Mutating an antibody Fv against a TIC 32-like dehydrogenase

The target was short-chain dehydrogenase TIC 32, chloroplastic-like, from rosids, possibly just one domain of it.

Target sequence: EVTQGIDGTGFTAIVTGASSGIGAETTRVLALRGVHVIMAVRNVDAGRSVKEAILKELPSAKIDVMELDLSSMASVRKFVLDYQSSALPLNLLM

Starting Fv, with each chain numbered sequentially: VH: EVQLQESGPSLVKPSQTLSLTCSVTGDSDGYLQYNWIRKFPGNKLEYMGYIDQYGDINYNPSLESRISITRDTSKNQYYLQLNSVTTEDTATYFCARLEVFKSILYWGQGTTLTVSS VL: QAVVTQESALTTSPGETVTLTCRSSTGAVTEIDHANWVQEKPDHLFTGLIGGTSTRVPGVPARFSGSLIGDKAALTITGAQTEDEAIYFCALRPGKSFVFGGGTKLTVL

The two are predicted to dock like this:
Amino acid sequence: EVTQGIDGTGFTAIVTGASSGIGAETTRVLALRGVHVIMAVRNVDAGRSVKEAILKELPSAKIDVMELDLSSMASVRKFVLDYQSSALPLNLLM
Amino acid sequence: EVQLQESGPSLVKPSQTLSLTCSVTGDSDGYLQYNWIRKFPGNKLEYMGYIDQYGDINYNPSLESRISITRDTSKNQYYLQLNSVTTEDTATYFCARLEVFKSILYWGQGTTLTVSS
Amino acid sequence: QAVVTQESALTTSPGETVTLTCRSSTGAVTEIDHANWVQEKPDHLFTGLIGGTSTRVPGVPARFSGSLIGDKAALTITGAQTEDEAIYFCALRPGKSFVFGGGTKLTVL
């Protein structure tokens, strides 16, 4: 479930598939609202390109890229441990 | 390759404010936190706090009333202030960059600061 | 606050395998504590070795490895060298703050 229209300052979101299509637009909209977005992507270089394009428009956006391959249980487990090391909240998972 | 260099005075009088600078060079990628850590005589290390690349701060609660960590992103510099120092604040002060999602910590060279009359 | 405990000193010889341990007063050390290991050599030269329990910092020799052994974090040096004589600190990060151990002085004779 997605809560539209909230001020996202102080919130952290993970967006899967964030390097293209709906994921890229979801990332941009959340970052515009002040959400710290973690782009969980299979292709890190593609994710960085999307991040840079958004930062060009929204210079104060909080966006970081993490590798995630949803077809690999090892990748999912590593992602979870790496995310936990940040002690960032998880307010949204998309 | 990232390099961190601490700088500031080597001597501060009691009751004054300690002020140190961490200058960072080299390319940065990922989610980064810039930590201040001090080593007391006798090999005791104490985490003091961090500021991340977005300006968000975390302080050691034992120092919260006295500590301030700030930054100047245009200079890639990170600053530590500690108010109302006593001789117990004599230590070697390090800045250390944490690459958060990889849990990798890169250390500066340290700078020794003595609090003495 | 947690207390992190390390052996105060250990002695080994060149070529031997030695394991340093890191214990938490609050319970077993697990992967969510994200154990870090740092080496201190003279003149306050700090070099990160291991982060996130077992991830070797780039450039660190392969003889250094990190793991969990029982309820402790461990740093293992496989085939110790005389240059490994140093003080080794562990740090746990169960939340946003690091908690450091008192350090282990490793002597290589």

All structures and binding outcomes here were predicted by computer, not measured.

The first mutant was heavy Q53N, in CDR-H2, where the glutamine only grazed target D64. Swapped into the starting design, it boosted predicted binding. The asparagine made no stable contact itself, but heavy Y31 gained packing against target S86, and heavy F101 against D64. The shorter side chain may have let those aromatics settle in. Q53N was carried forward in the running best.

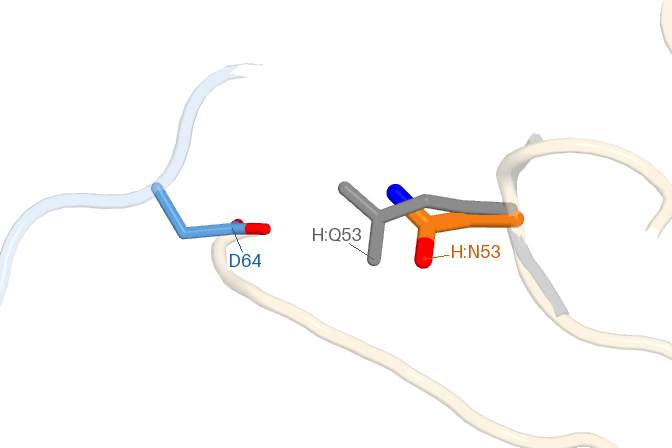
Heavy Q53N near target D64, with the old side chain in gray, the new one in orange and target residues in blue. In every panel, a dashed line is a polar contact in that particular model; the text goes by what most predictions agree on, which may be fewer bonds.

Heavy V100W replaced a CDR-H3 valine that rested against target S86 and hydrogen-bonded to S85 through its own backbone. With this mutation, expected affinity fell sharply. The mutant could not be placed on the target reliably, so any explanation is tentative, but tryptophan was probably too bulky so close to the helix.

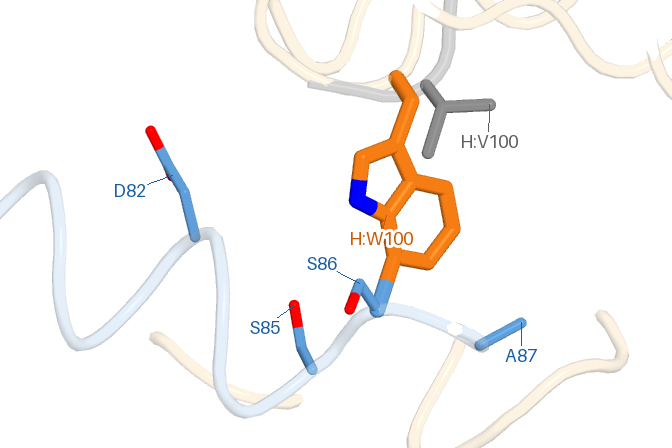
Heavy V100W with target D82, S85, S86 and A87.

Light K96Y changed a CDR-L3 lysine that lay against A87, in the target loop following that helix. The model suggested that it left affinity far lower than before. The tyrosine hardly reached A87, although light H34 gained a hydrogen bond to the backbone of target L81. A rigid ring may have fitted less well than a flexible chain, but the contacts did not explain so large a drop.

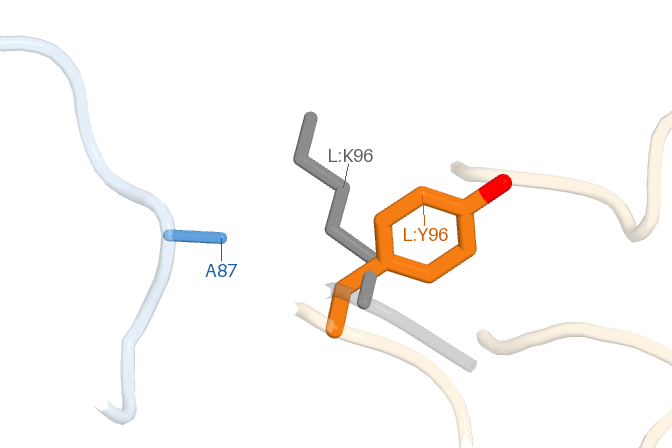
Light K96Y beside target A87.

Light K96G removed that same side chain from A87 altogether. This was predicted to make the Fv a weaker binder than the running best. Glycine scarcely met A87, and the heavy Y31 and F101 contacts gained with Q53N disappeared. Both replacements gave up the A87 packing, so lysine's long aliphatic stem was probably useful.

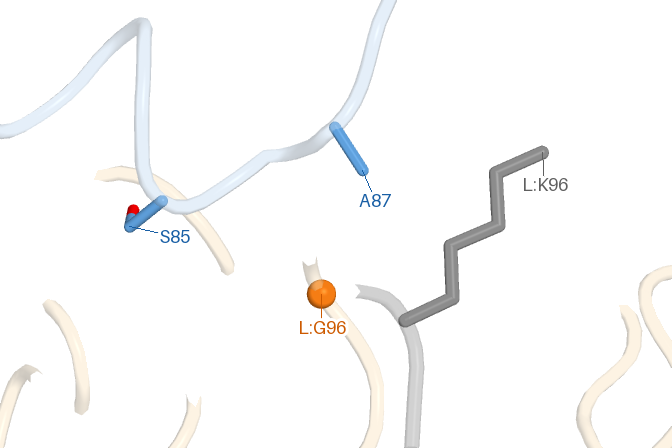
Light K96G with target S85 and A87.

Heavy F101K swapped out a CDR-H3 ring that bridged target strand residues I38, D64 and M66 and helix residues D82, Y83 and S86. The predicted outcome was a large loss of affinity. The Fv adopted a different pose, with the lysine just brushing S85. A thin, charged side chain presumably could not fill this partly hydrophobic site.

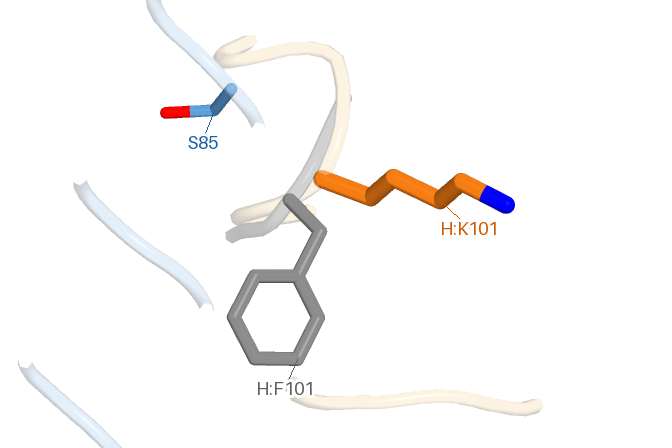
Heavy F101K near target S85, with the old binder superimposed on the new pose.

Heavy F101Y added a hydroxyl to the same ring between strands and helix. In the running best, the change left modelled binding about the same. Tyrosine hydrogen-bonded to target D64 and kept most of the packing, though not with I38 or S86. Heavy V100 and S103 picked up contacts with target S85, while heavy Y31 lost its backbone hydrogen bond to D64. The gains and losses seemed to cancel, and phenylalanine stayed.

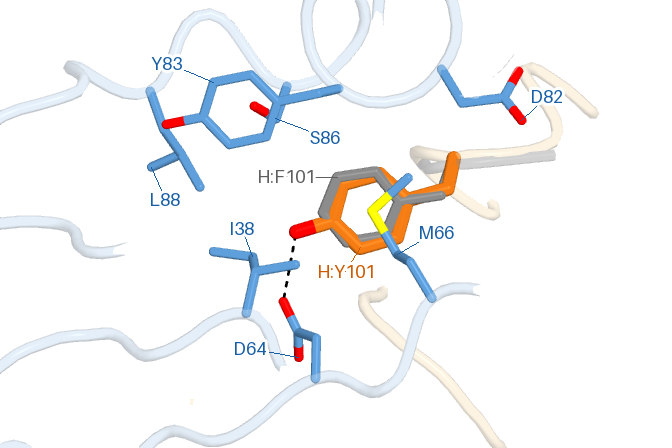
Heavy F101Y among target I38, D64, M66, D82, Y83, S86 and L88.

Light H34F altered a CDR-L1 histidine that, in the running best, packed only against target S85. With phenylalanine there, affinity was expected to increase. The new ring covered L81, Q84 and S85, so a larger, less polar face probably suited this side of the helix. H34F joined the running best.

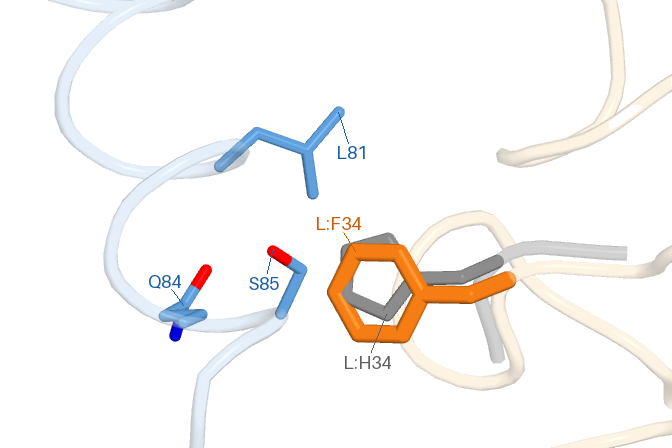
Light H34F with target L81, Q84 and S85.

Heavy F101L put an aliphatic side chain in place of the ring spanning target I38, D64, M66, D82, Y83 and S86. The model put affinity much lower than before. Leucine held on to M66 alone. Being hydrophobic was apparently not enough without the breadth of an aromatic ring.

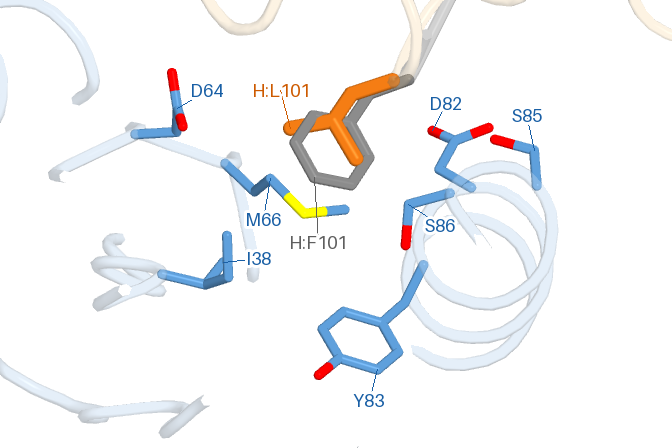
Heavy F101L among target I38, D64, M66, D82, Y83, S85 and S86.

Heavy Q33R lengthened a CDR-H1 residue that had only marginal contact with target S86. It rendered the Fv a stronger predicted binder than the running best. Arginine lay against S86 and hydrogen-bonded to its backbone, while heavy S103 and light R93 each gained a hydrogen bond to S85. A long donor likely suited the end of this helix, where backbone carbonyls tend to be exposed. Q33R was kept.

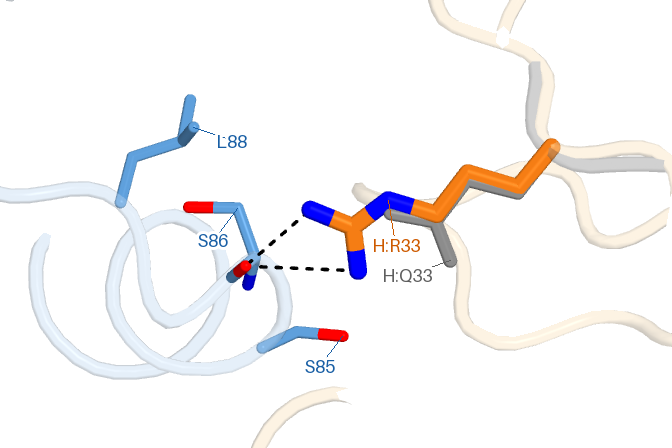
Heavy Q33R with target S85, S86 and L88.

Light R93L replaced a CDR-L3 arginine that hydrogen-bonded to both the backbone and side chain of target S85. The prediction was essentially no change in affinity. Leucine made little contact with S85, and heavy S103 lost its bond there too. These bonds may have been worth little once the cost of shedding water was paid. Arginine was retained.

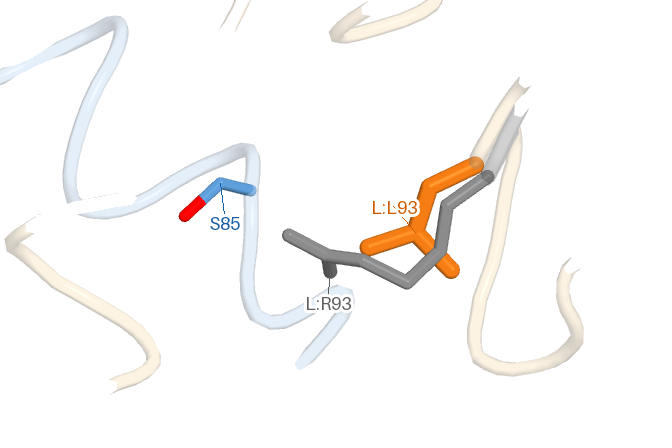
Light R93L beside target S85.

Heavy F101L came up again, now alongside heavy R33, with the phenylalanine touching target I38, D64, M66, Y83 and S86. Introduced into this running best, it impaired predicted binding, though less severely than before. Leucine again reached only M66, suggesting that the added bonds to the helix could not replace the ring.

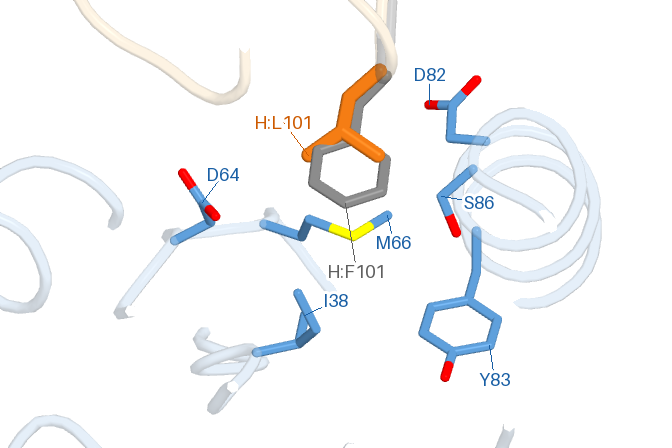
Heavy F101L in the R33 background, with target I38, D64, M66, D82, Y83 and S86.

Heavy F101Y was also repeated in this background, starting from those same phenylalanine contacts. With tyrosine, expected affinity stayed roughly put. It packed against target D64, M66, D82 and Y83, and heavy V100 gained contact with S85. Once more the tyrosine hydrogen-bonded to D64 while heavy Y31 lost its backbone bond there, which looked like an even trade. F101 remained.

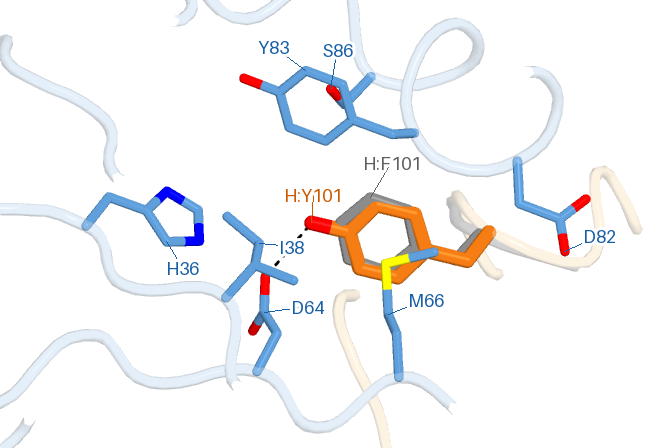
Heavy F101Y in the R33 background, with target H36, I38, D64, M66, D82, Y83 and S86.

Light I32L reshaped a CDR-L1 residue that skimmed target L81 and Q84. The model left affinity about where it was. Leucine settled against Q84, but heavy S103 and light R93 each lost a hydrogen bond to S85. A small packing gain may have offset a small polar loss, and the mutation was not adopted.

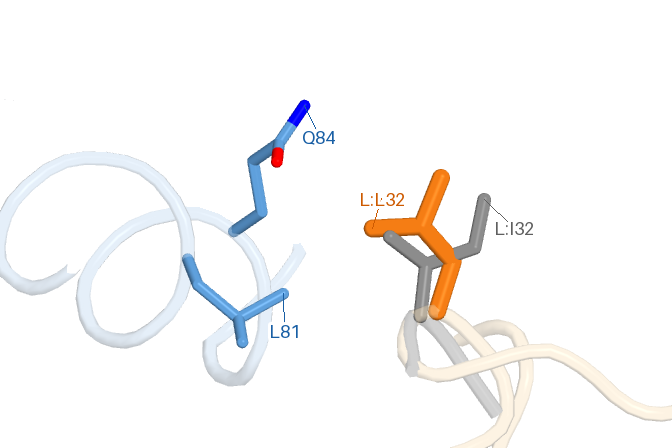
Light I32L with target L81 and Q84.

Light E31R reversed the charge of a CDR-L1 glutamate lying against target L81. The mutant was predicted to bind about as well as the running best. Arginine made the same contact, and heavy V100 added one with S85. Either side chain could offer L81 its aliphatic stem, so charge probably mattered little. Glutamate stayed.

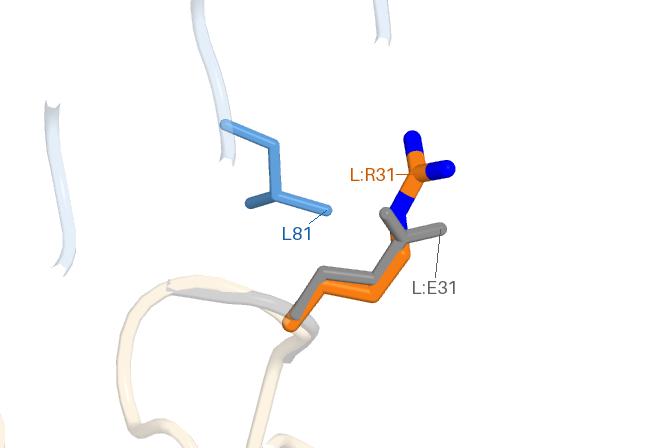
Light E31R beside target L81.

Heavy V100H put a polar ring in place of the valine that touched target S86 and made a backbone bond to S85. The computed result was a steep loss of affinity. Histidine packed against both serines and hydrogen-bonded to their backbones. However, heavy Y31 lost its packing with target D64, F101 with Y83, and S103 its bond to S85. As with tryptophan, extra bulk was the likely problem, here apparently nudging neighbours out of place.

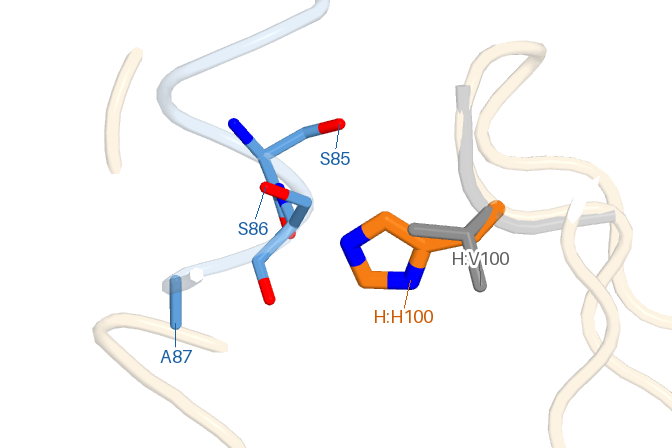
Heavy V100H with target S85, S86 and A87.

Heavy Y54E replaced a CDR-H2 tyrosine that lay across target H36, K62 and D64 and hydrogen-bonded to D64 and the I63 backbone. Placed in the running best, it greatly weakened modelled binding. Glutamate formed salt bridges with target R77 and K78 instead, while heavy Y31 lost its backbone bond to D64 and F101 its packing there. Removing the ring and bringing a negative charge toward D64 probably dislodged the Fv from the strands.

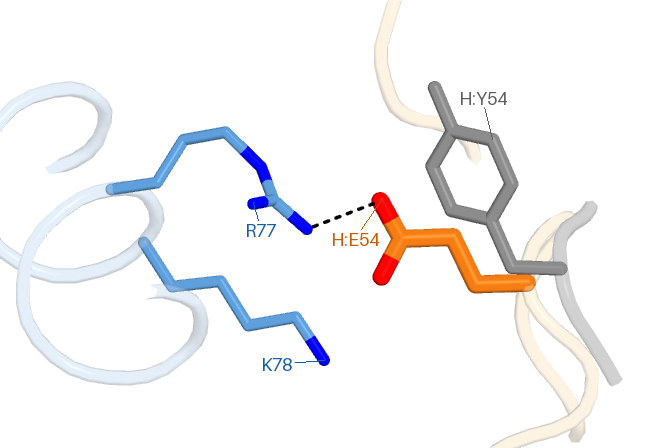
Heavy Y54E with target R77 and K78, with the old binder superimposed on the new pose.

The overall best carried heavy Q53N, heavy Q33R and light H34F. It was predicted to bind far better than the start, with a confidently modelled interface.

Final sequence: VH: EVQLQESGPSLVKPSQTLSLTCSVTGDSDGYLRYNWIRKFPGNKLEYMGYIDNYGDINYNPSLESRISITRDTSKNQYYLQLNSVTTEDTATYFCARLEVFKSILYWGQGTTLTVSS VL: QAVVTQESALTTSPGETVTLTCRSSTGAVTEIDFANWVQEKPDHLFTGLIGGTSTRVPGVPARFSGSLIGDKAALTITGAQTEDEAIYFCALRPGKSFVFGGGTKLTVL

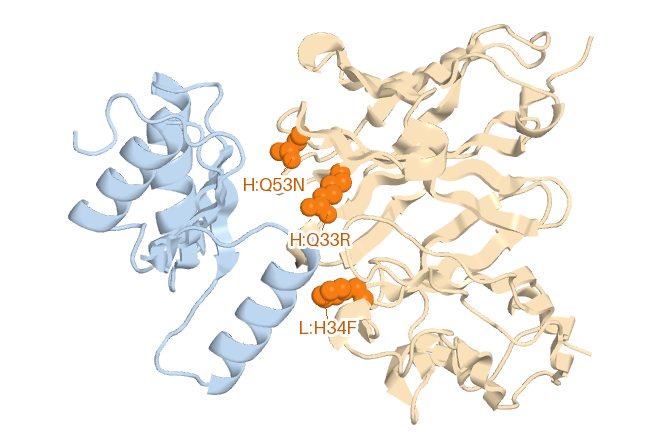
The final complex, with the target in pale blue, the Fv in pale orange and the mutated side chains as orange spheres.

Overall, the predictions favored aromatics on the target's strands: tyrosine at heavy 54 over H36, K62 and D64, and phenylalanine or tyrosine at heavy 101, bridging M66 and the helix. Heavy Y31 also covered this area, and heavy D29 and D56 formed salt bridges with target R48 and K62, though none of those three was mutated. Along the helix, the predictions favored phenylalanine at light 34, compact valine at heavy 100 and arginine at heavy 33 reaching the S86 backbone. They also preferred lysine at light 96 against A87, and the shorter asparagine at heavy 53. Light 31, 32 and 93 tolerated the changes tried.

The predictions argued against bulky rings at heavy 100, leucine or lysine at heavy 101, glutamate at heavy 54, and tyrosine or glycine at light 96. New hydrogen bonds or salt bridges did not raise predicted affinity when they came at the expense of the existing aromatic contacts.